Side-chain requirements of a minibinder against a Streptosporangiales anti-sigma factor antagonist

The starting design was a 94-residue helical minibinder, modelled against an anti-sigma factor antagonist from Streptosporangiales, or possibly one domain of it. All structures and binding outcomes here are computational estimates, and none has been measured.

Target sequence: MIPAFDVQRWNNGPCVIVRAAGELDMAVAPRLRAEVDRALETPGHPCLVMDLTEVPFCDSVGLGILVGALTRIRDTHGRLILVVGPGMITHLLTITNLNRHFETCGSLREALDAAA

Starting binder: SDEEKEKIKEEILRILREFEKLVEEQGNDGGLDLVEFLIERLENEDFSKEQLNKLRILARVFKKFMENNGETVEYQFEVLLAAEKKKKKKKKKK

The two are predicted to dock like this:
């Protein structure tokens, strides 16, 4: 059986896309962090797109990965776009005021259009 | 009121400092990034009273999550949100 949590990384124009699926918790967080690190080290792609539409829940560790990515992108004058739908992640972002700090889109296509 | 908001902020900061200690003890870099970011936002940005009440609950859930090694966080969060709705219904009745 395929593992419950999955993460993929690929390039599309000016963007590196990191897409996660499944519950983002402490056990799987290192896998996502590794892909984010690799994406941030990729030259020639100033935009990181994190597609979380298939992540129904994340915990404090998951939110920390997002904050870490934001901090590192700001250091390089890059751009970070989160792809999130209605749900727990959007709710958590609102409660914490993190929604004021992240650029968000409802779909990957919208994010890629915004980055063009 | 501003006084009520400041009291809630102080309670949240206390909880977040306790959470920070747990995260540091476990060597959890992601959790440390989060807690430092939240403390800075709380000190430098405006929050509504409703946001502060929910953030207080969330901070308690995060702390309990680290105390329980990351188990049952989603359930605990949903239970806390349901309890807030129950408290609001009691106030309206009285």
């Amino acid at each position: 059986m395929i593992p419950a949590f999955d993460v993929q990384r690929w390039n599309n124009g000016p963007c590196v896309i990191v897409r996660a699926a499944g519950e983002l918790d402490m056990a799987v967080a290192p896998r996502l962090r590794a892909e984010v690190d690799r994406a941030l080290e990729t030259p020639g792609h100033p935009c990181l797109v994190m597609d979380l539409t298939e992540v129904p829940f994340c915990d404090s560790v998951g939110l920390g990965i997002l904050v870490g990515a934001l901090t590192r992108i700001r250091d390089t004058h890059g751009r970070l776009i989160l792809v999130v739908g209605p749900g727990m992640i959007t709710h958590l972002l609102t409660i914490t005021n993190l929604n004021r700090h992240f650029e968000t889109c409802g779909s990957l296509r919208e994010a890629l259009d915004a980055a063009a | 009121s501003d006084e009520e908001k400041e009291k809630i902020k102080e309670e949240i900061l206390r909880i977040l400092r306790e959470f920070e200690k747990l995260v540091e003890e476990q060597g959890n870099d992601g959790g440390l990034d989060l807690v430092e970011f939240l403390i800075e936002r709380l000190e430098n940005e405006d929050f509504s009273k409703e946001q502060l009440n929910k953030l207080r609950i969330l901070a308690r859930v995060f702390k309990k999550f680290m105390e329980n090694n990351g188990e049952t966080v989603e359930y605990q969060f949903e239970v806390l949100l349901a309890a807030e709705k129950k408290k609001k219904k009691k106030k309206k009745k009285k």

The binder's second helix laid Leu34, Phe37 and Leu38 across a largely nonpolar target surface including Leu63, Val67, Leu70, Thr96 and Leu98. In the following loop, binder Glu45 hydrogen-bonded to target Asn97 and His101. The third helix ran from target Ile95 to Met26, and the fourth met target Phe57 and Met88. Each step edited the incumbent, the best design so far, and was judged against it.

Step 1. Asn28Leu, Lys54Leu and Leu55Ile together had a strongly negative predicted effect. Binder Lys54 and Leu55 had rested against target Ile95, while Asn28 only grazed target Met26 and Val61. Branching near the backbone at position 55 may have disturbed the fit, but the variant could not be placed reliably, leaving the cause open.

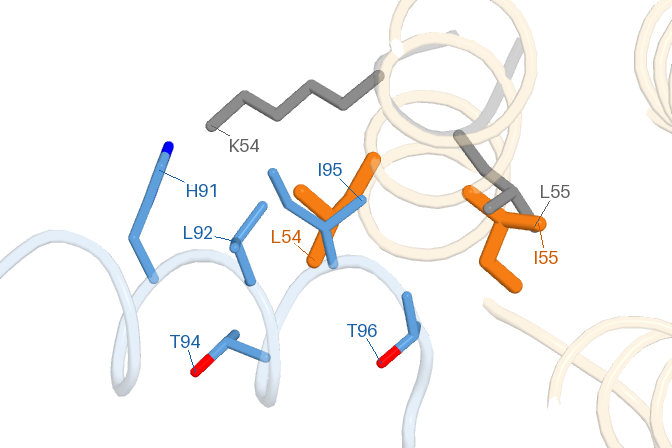
Lys54Leu and Leu55Ile, overlaid on the earlier pose near target Ile95, with old side chains gray, new ones orange and target residues blue. Dashes in these pictures mark polar contacts in a single prediction; the text follows the consensus of the predictions, so the two can differ.

Step 2. For Phe19Met with Leu55Phe, the predicted effect was negative. Phe19, in the binder's first helix, had scarcely reached target Ser60, whereas Leu55 lay against target Ile95. No dependable pose emerged, so the contacts could not show which edit was responsible.

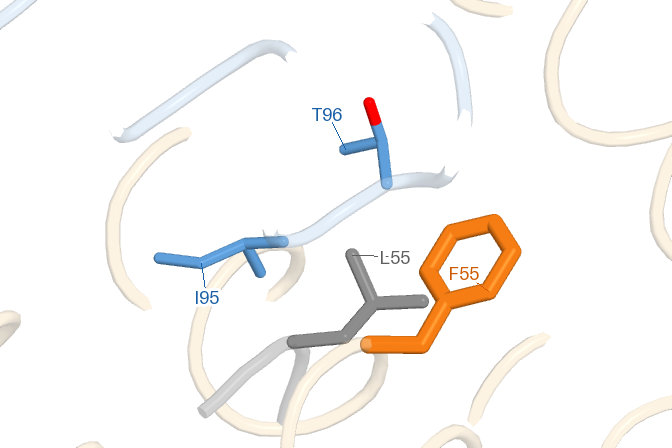
Leu55Phe with target Ile95 and Thr96.

Step 3. Pairing Asp33Leu with Glu45Val produced a large negative predicted effect. Binder Asp33 had only brushed target Gly64, Val67 and Gly68. Valine cannot make the side-chain hydrogen bonds that Glu45 had offered target Asn97 and His101, a plausible cost, although the new pose was uncertain.

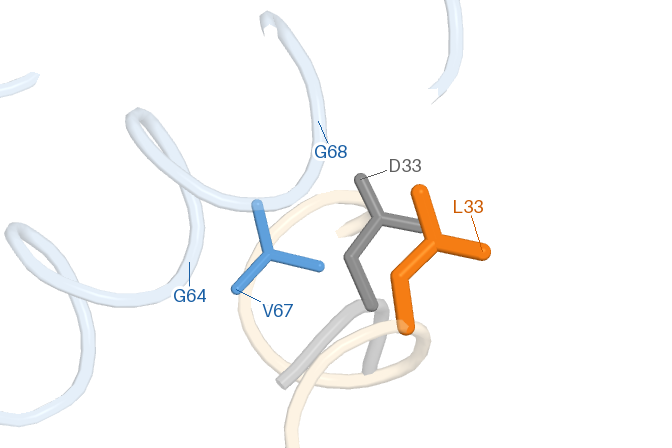
Asp33Leu with target Gly64, Val67 and Gly68.

Step 4. The predicted effect of Asp33Glu, Leu38Ile and Phe47Tyr was sharply negative. Binder Leu38 had touched target Thr96 and Phe47 had lain against target Asn97, with Asp33 marginal. Though chemically conservative, the edits left no credible pose, perhaps because this region is sensitive to side-chain shape.

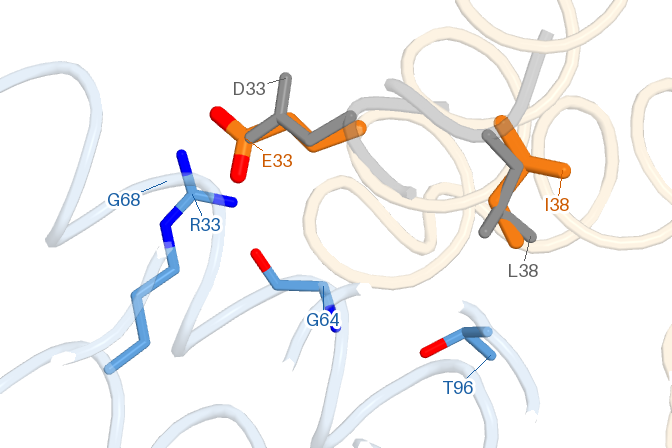
Asp33Glu and Leu38Ile with target Arg33, Gly64, Gly68 and Thr96.

Step 5. Glu45Gln and Glu74Leu gave a strongly negative predicted effect. Binder Glu74 had touched target Phe57 close to the like-charged target Glu23, so leucine should have relieved some repulsion. That edit, however, came with loss of the charge facing target Asn97 and His101, and without a trustworthy pose their contributions remained unresolved.

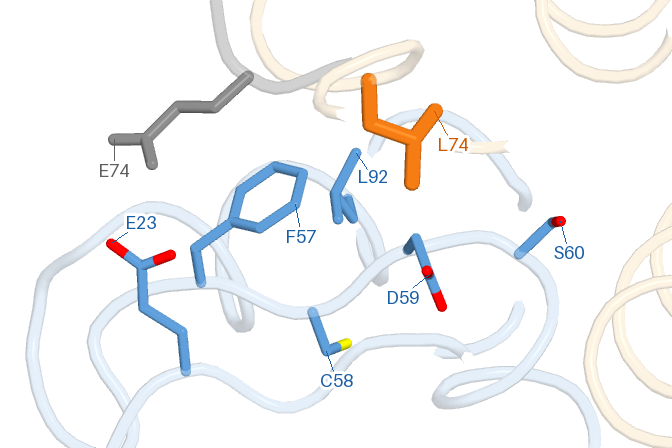
Glu74Leu, overlaid on the earlier pose, near target Glu23 and Phe57.

Step 6. Leu55Phe, Phe77Lys and Leu81Lys had a strongly positive predicted effect, and the variant became the incumbent. Binder position 77 exchanged nonpolar contact with target Met88, Leu92 and Ile95 for a salt bridge to Glu23 and contact with Phe57. Lysine suits such a spot, having a hydrocarbon stem and a charged tip. Binder Phe55 met target Thr96 and Leu38 gained target Leu98, while position 81 remained without steady contact. No edit was isolated, but Leu55Phe, also present in step 2, was evidently acceptable in this combination.

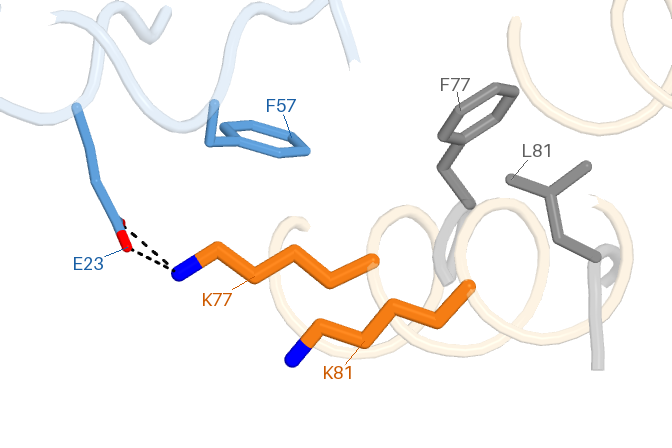
Phe77Lys and Leu81Lys, with the old binder overlaid on the new pose, beside target Glu23 and Phe57.

Step 7. With Arg41Ile and Lys88Ile the predicted effect was positive, and both were retained. Binder Arg41 had hydrogen-bonded to target His101, whereas isoleucine nestled against Asn97, Leu98 and His101. Binder Glu45 also gained a salt bridge to target Arg100, possibly because a competing positive neighbour had gone. Binder position 88 made no lasting contact, so Arg41Ile seemed the likelier contributor.

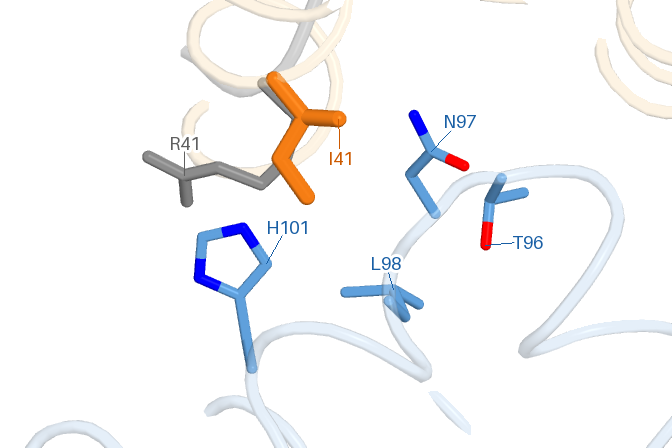
Arg41Ile with target Thr96, Asn97, Leu98 and His101.

Step 8. Asp33Tyr was neutral in its predicted effect and was not adopted. The aspartate had skimmed target Val67 and Gly68, and the ring settled against Gly68 and Thr71. Fuller contact here apparently brought no net benefit.

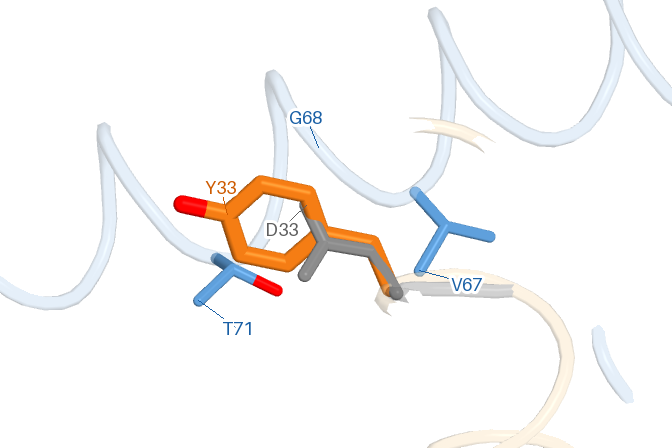
Asp33Tyr with target Val67, Gly68 and Thr71.

Step 9. Asn28Gln, Val73Leu and Glu84Tyr left predicted binding essentially unchanged, and the incumbent stood. The longer binder Gln28 reached target Met26 and Val61, while position 84 traded a faint touch on target His91 for contact with Met88. Binder position 73 had no steady partner either way. The added contacts may have been too peripheral to matter.

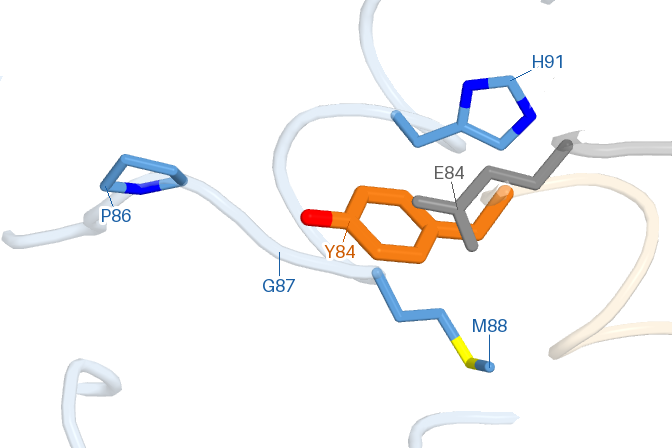
Glu84Tyr near target Met88 and His91.

Step 10. A negative predicted effect followed Gly30Tyr, Phe37Leu and Phe47Asp. Binder Tyr30 spread across target Arg33, Gly64, Ile65, Gly68 and Arg72 and hydrogen-bonded to target Asp37, while binder Asp29 paired with those arginines. However, binder Leu37 lost the phenylalanine's reach to target Leu70 and His101. Binder Asp47 hydrogen-bonded to target Asn97 but left Thr96, and binder Glu45 and Asp46 lost their bonds to that asparagine. These losses seemingly outweighed the gains.

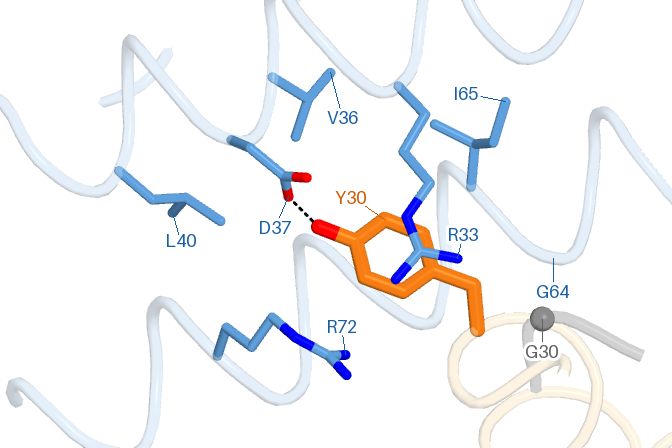
Gly30Tyr with target Arg33, Asp37, Gly64, Ile65 and Arg72.

Step 11. Leu38Pro, Phe47Val and Lys77Arg were strongly negative in predicted effect. Binder Leu38 and Phe47 had together covered target Thr96, Asn97 and Leu98, and Lys77 had paired with target Glu23. Arginine preserves that charge, but proline tends to break helices and valine covers less than a ring. These explanations remained conjecture, since no reliable pose was obtained.

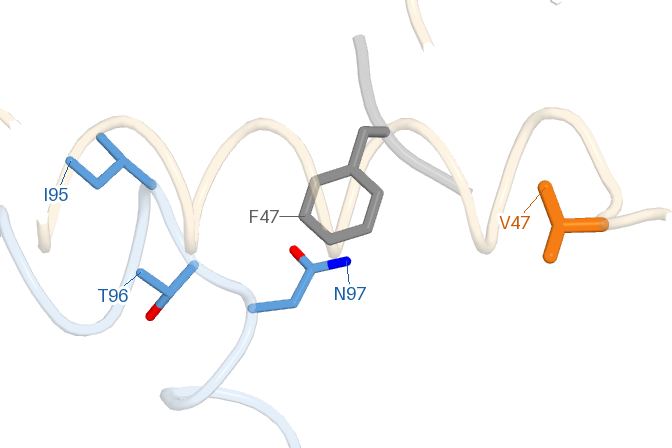
Phe47Val, overlaid on the earlier pose, with target Ile95, Thr96 and Asn97.

Step 12. The combination of Asp2Glu, Gly30Ala and Val73Leu had a positive predicted effect and was carried forward. Binder Gly30 had hardly met target Arg33 and Gly64, whereas alanine's methyl group fitted against Val61 and Gly64. Binder Phe37 also gained target Thr71, and Met66 regained target Met26. Binder positions 2 and 73 showed no steady contact. Alanine, which also favors helices, was therefore the most plausible source of the gain, though it was not tested alone.

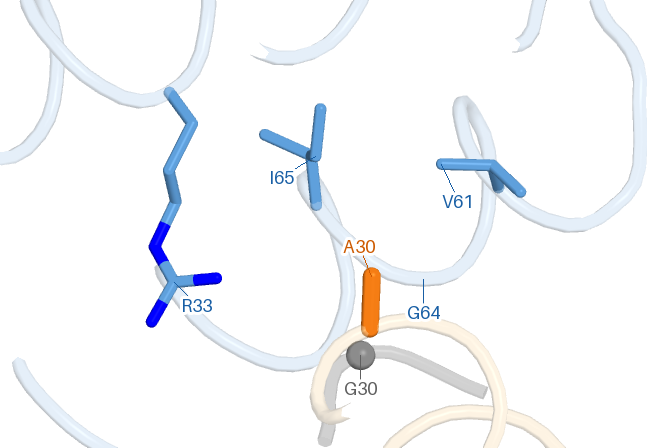
Gly30Ala with target Arg33, Val61, Gly64 and Ile65.

Step 13. Phe62Trp alone yielded a positive predicted effect and entered the incumbent. Both rings lay against target Ser60 and Leu63, so the gain involved no new partner. The larger indole probably covered the same patch more completely.

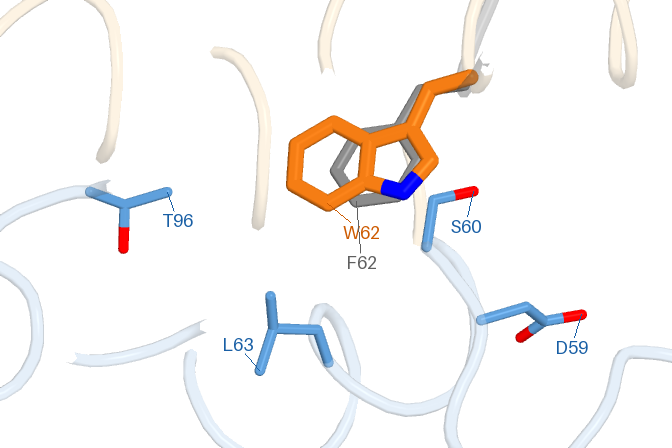
Phe62Trp with target Asp59, Ser60, Leu63 and Thr96.

Step 14. For Glu45Asp with Lys91Phe, the predicted effect was negative. The shorter binder Asp45 still hydrogen-bonded to target Asn97 and His101 but lost the salt bridge to Arg100, and binder Ile41 parted from target Asn97. Binder position 91 had no stable contact before or after, pointing to insufficient reach at position 45.

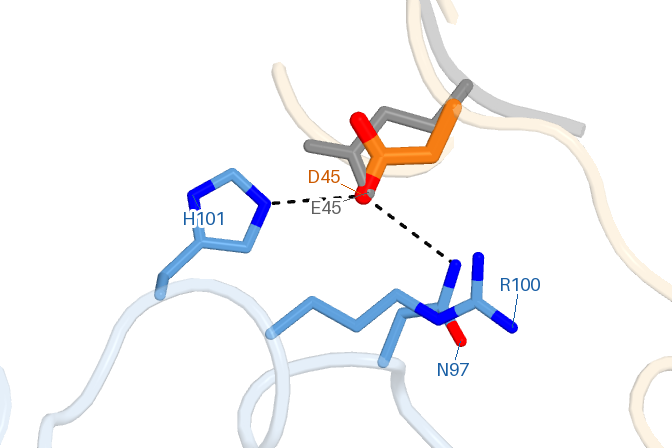
Glu45Asp with target Asn97, Arg100 and His101.

Step 15. Asp29Gln, Phe47Asn and Trp62His had a markedly negative predicted effect. Binder Asn47 lost hold of target Thr96 and Asn97, and His62 hydrogen-bonded to target Ser60 but no longer covered Leu63. The binder shifted, drawing Leu34 off target Leu63 and Leu38 off target Thr96 and Leu98. New contacts, including binder Gln29 and Asp33 with target Arg33, apparently could not compensate for replacing large aromatics with smaller polar groups.

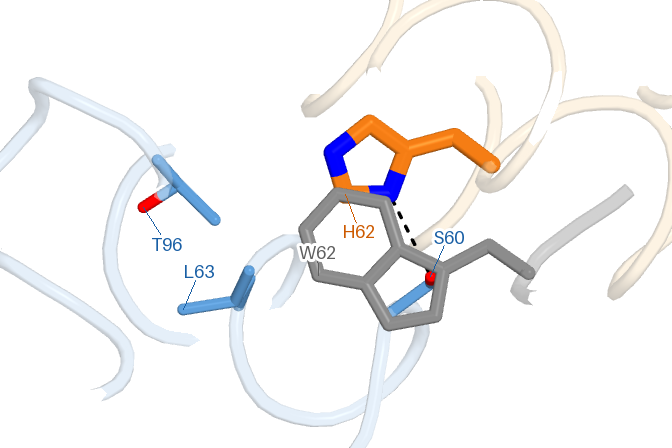
Trp62His with target Ser60, Leu63 and Thr96.

Step 16. Glu84Tyr with Lys87Ile had no appreciable predicted effect, and neither was kept. Binder Tyr84 extended beyond target Met88 to Phe57 and Leu92 and hydrogen-bonded to the backbone of Cys58. Binder Ile87 and Leu58 reached target Ile95 as Phe55 left it. As in step 9, a design with more contact at position 84 fared no better.

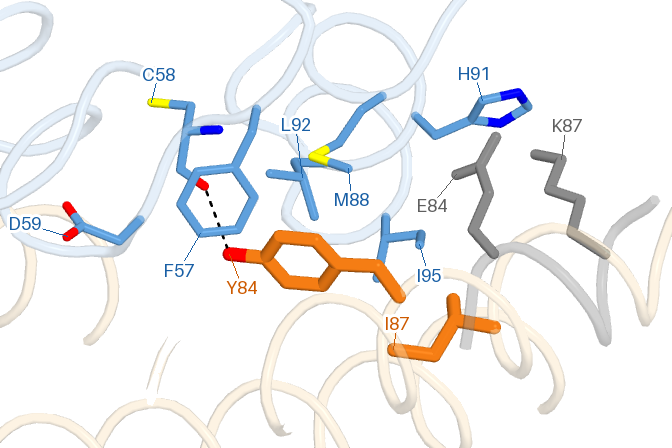
Glu84Tyr and Lys87Ile with target Phe57, Cys58, Met88, Leu92 and Ile95.

Step 17. On its own, Lys91Phe had a neutral predicted effect and was set aside. Neither side chain engaged the target steadily. This indicated that Glu45Asp accounted for the decline in step 14.

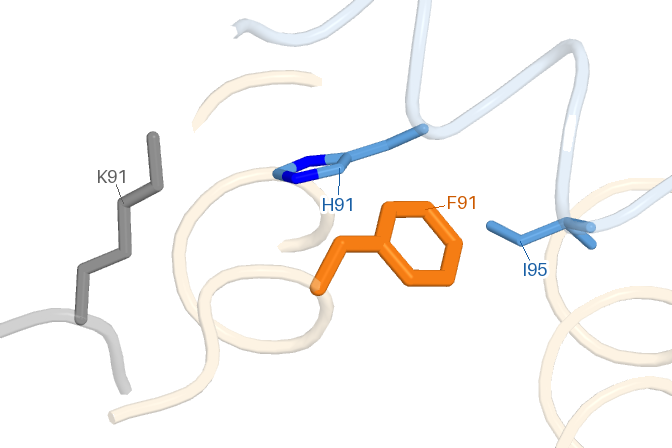
Lys91Phe, with the old binder overlaid on the new pose, and target His91 and Ile95.

Step 18. The predicted effect of Val23Phe was negative. This first-helix position had no steady target contact in either form, yet binder Glu45 lost target Arg100, Phe55 lost target Ile95 and Met66 lost target Met26, although Leu58 gained Ile95. The bulky ring may have acted indirectly by disturbing the binder's own helical packing.

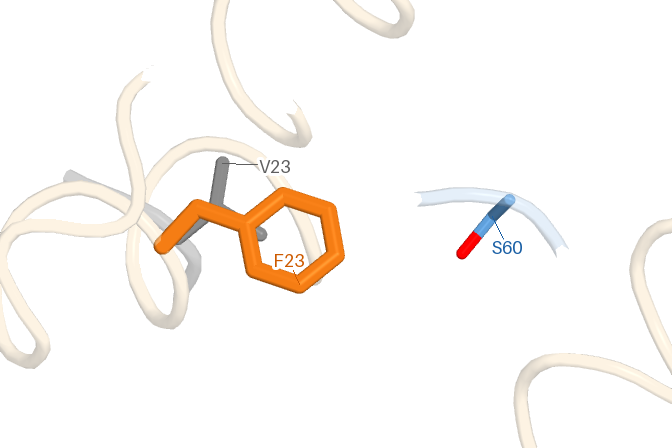
Val23Phe with target Ser60.

The best design was thus the incumbent from step 13, carrying Asp2Glu, Gly30Ala, Arg41Ile, Leu55Phe, Phe62Trp, Val73Leu, Phe77Lys, Leu81Lys and Lys88Ile. Its interface was modelled confidently, with Leu73 now against target Asp25 and Phe57, and its predicted binding far exceeded that of the start.

Final binder: SEEEKEKIKEEILRILREFEKLVEEQGNDAGLDLVEFLIEILENEDFSKEQLNKFRILARVWKKFMENNGETLEYQKEVLKAAEKKKIKKKKKK

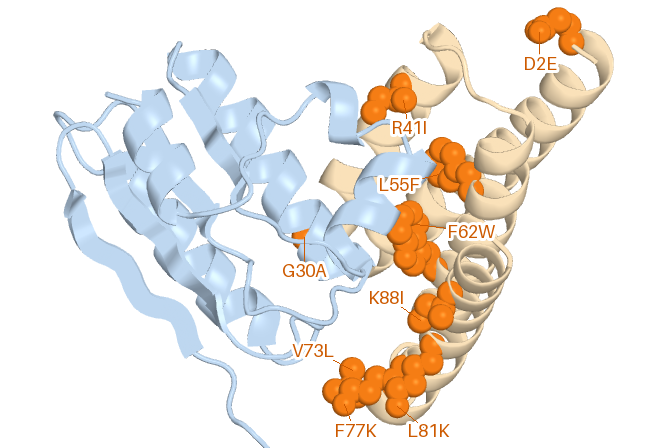
The final complex, with the target pale blue, the binder pale orange and side chains differing from the start as orange spheres.

For this target, the predictions favored a nonpolar centre bordered by well-placed charges. Binder Leu34, Phe37, Leu38, Ile41 and Phe55 covered the surface spanning target Leu63, Val67, Ile95, Thr96 and Leu98. The clearest preferences were for tryptophan at binder position 62, over target Ser60 and Leu63, and glutamate at 45, long enough to reach target Arg100 while bonding to Asn97 and His101. Lysine at 77, opposite target Glu23, and alanine at 30, against target Val61 and Gly64, were favored within combined edits.

The predictions argued against shortening binder Glu45 or putting a bulky ring at position 23. Every variant that neutralized Glu45 or replaced Phe37, Leu38 or Phe47 also fared worse, though always alongside other edits. Extra contact from binder positions 28, 33, 84 and 87 brought no evident advantage, and the favored designs were those that kept the nonpolar centre covered and the bonds around target Asn97 intact.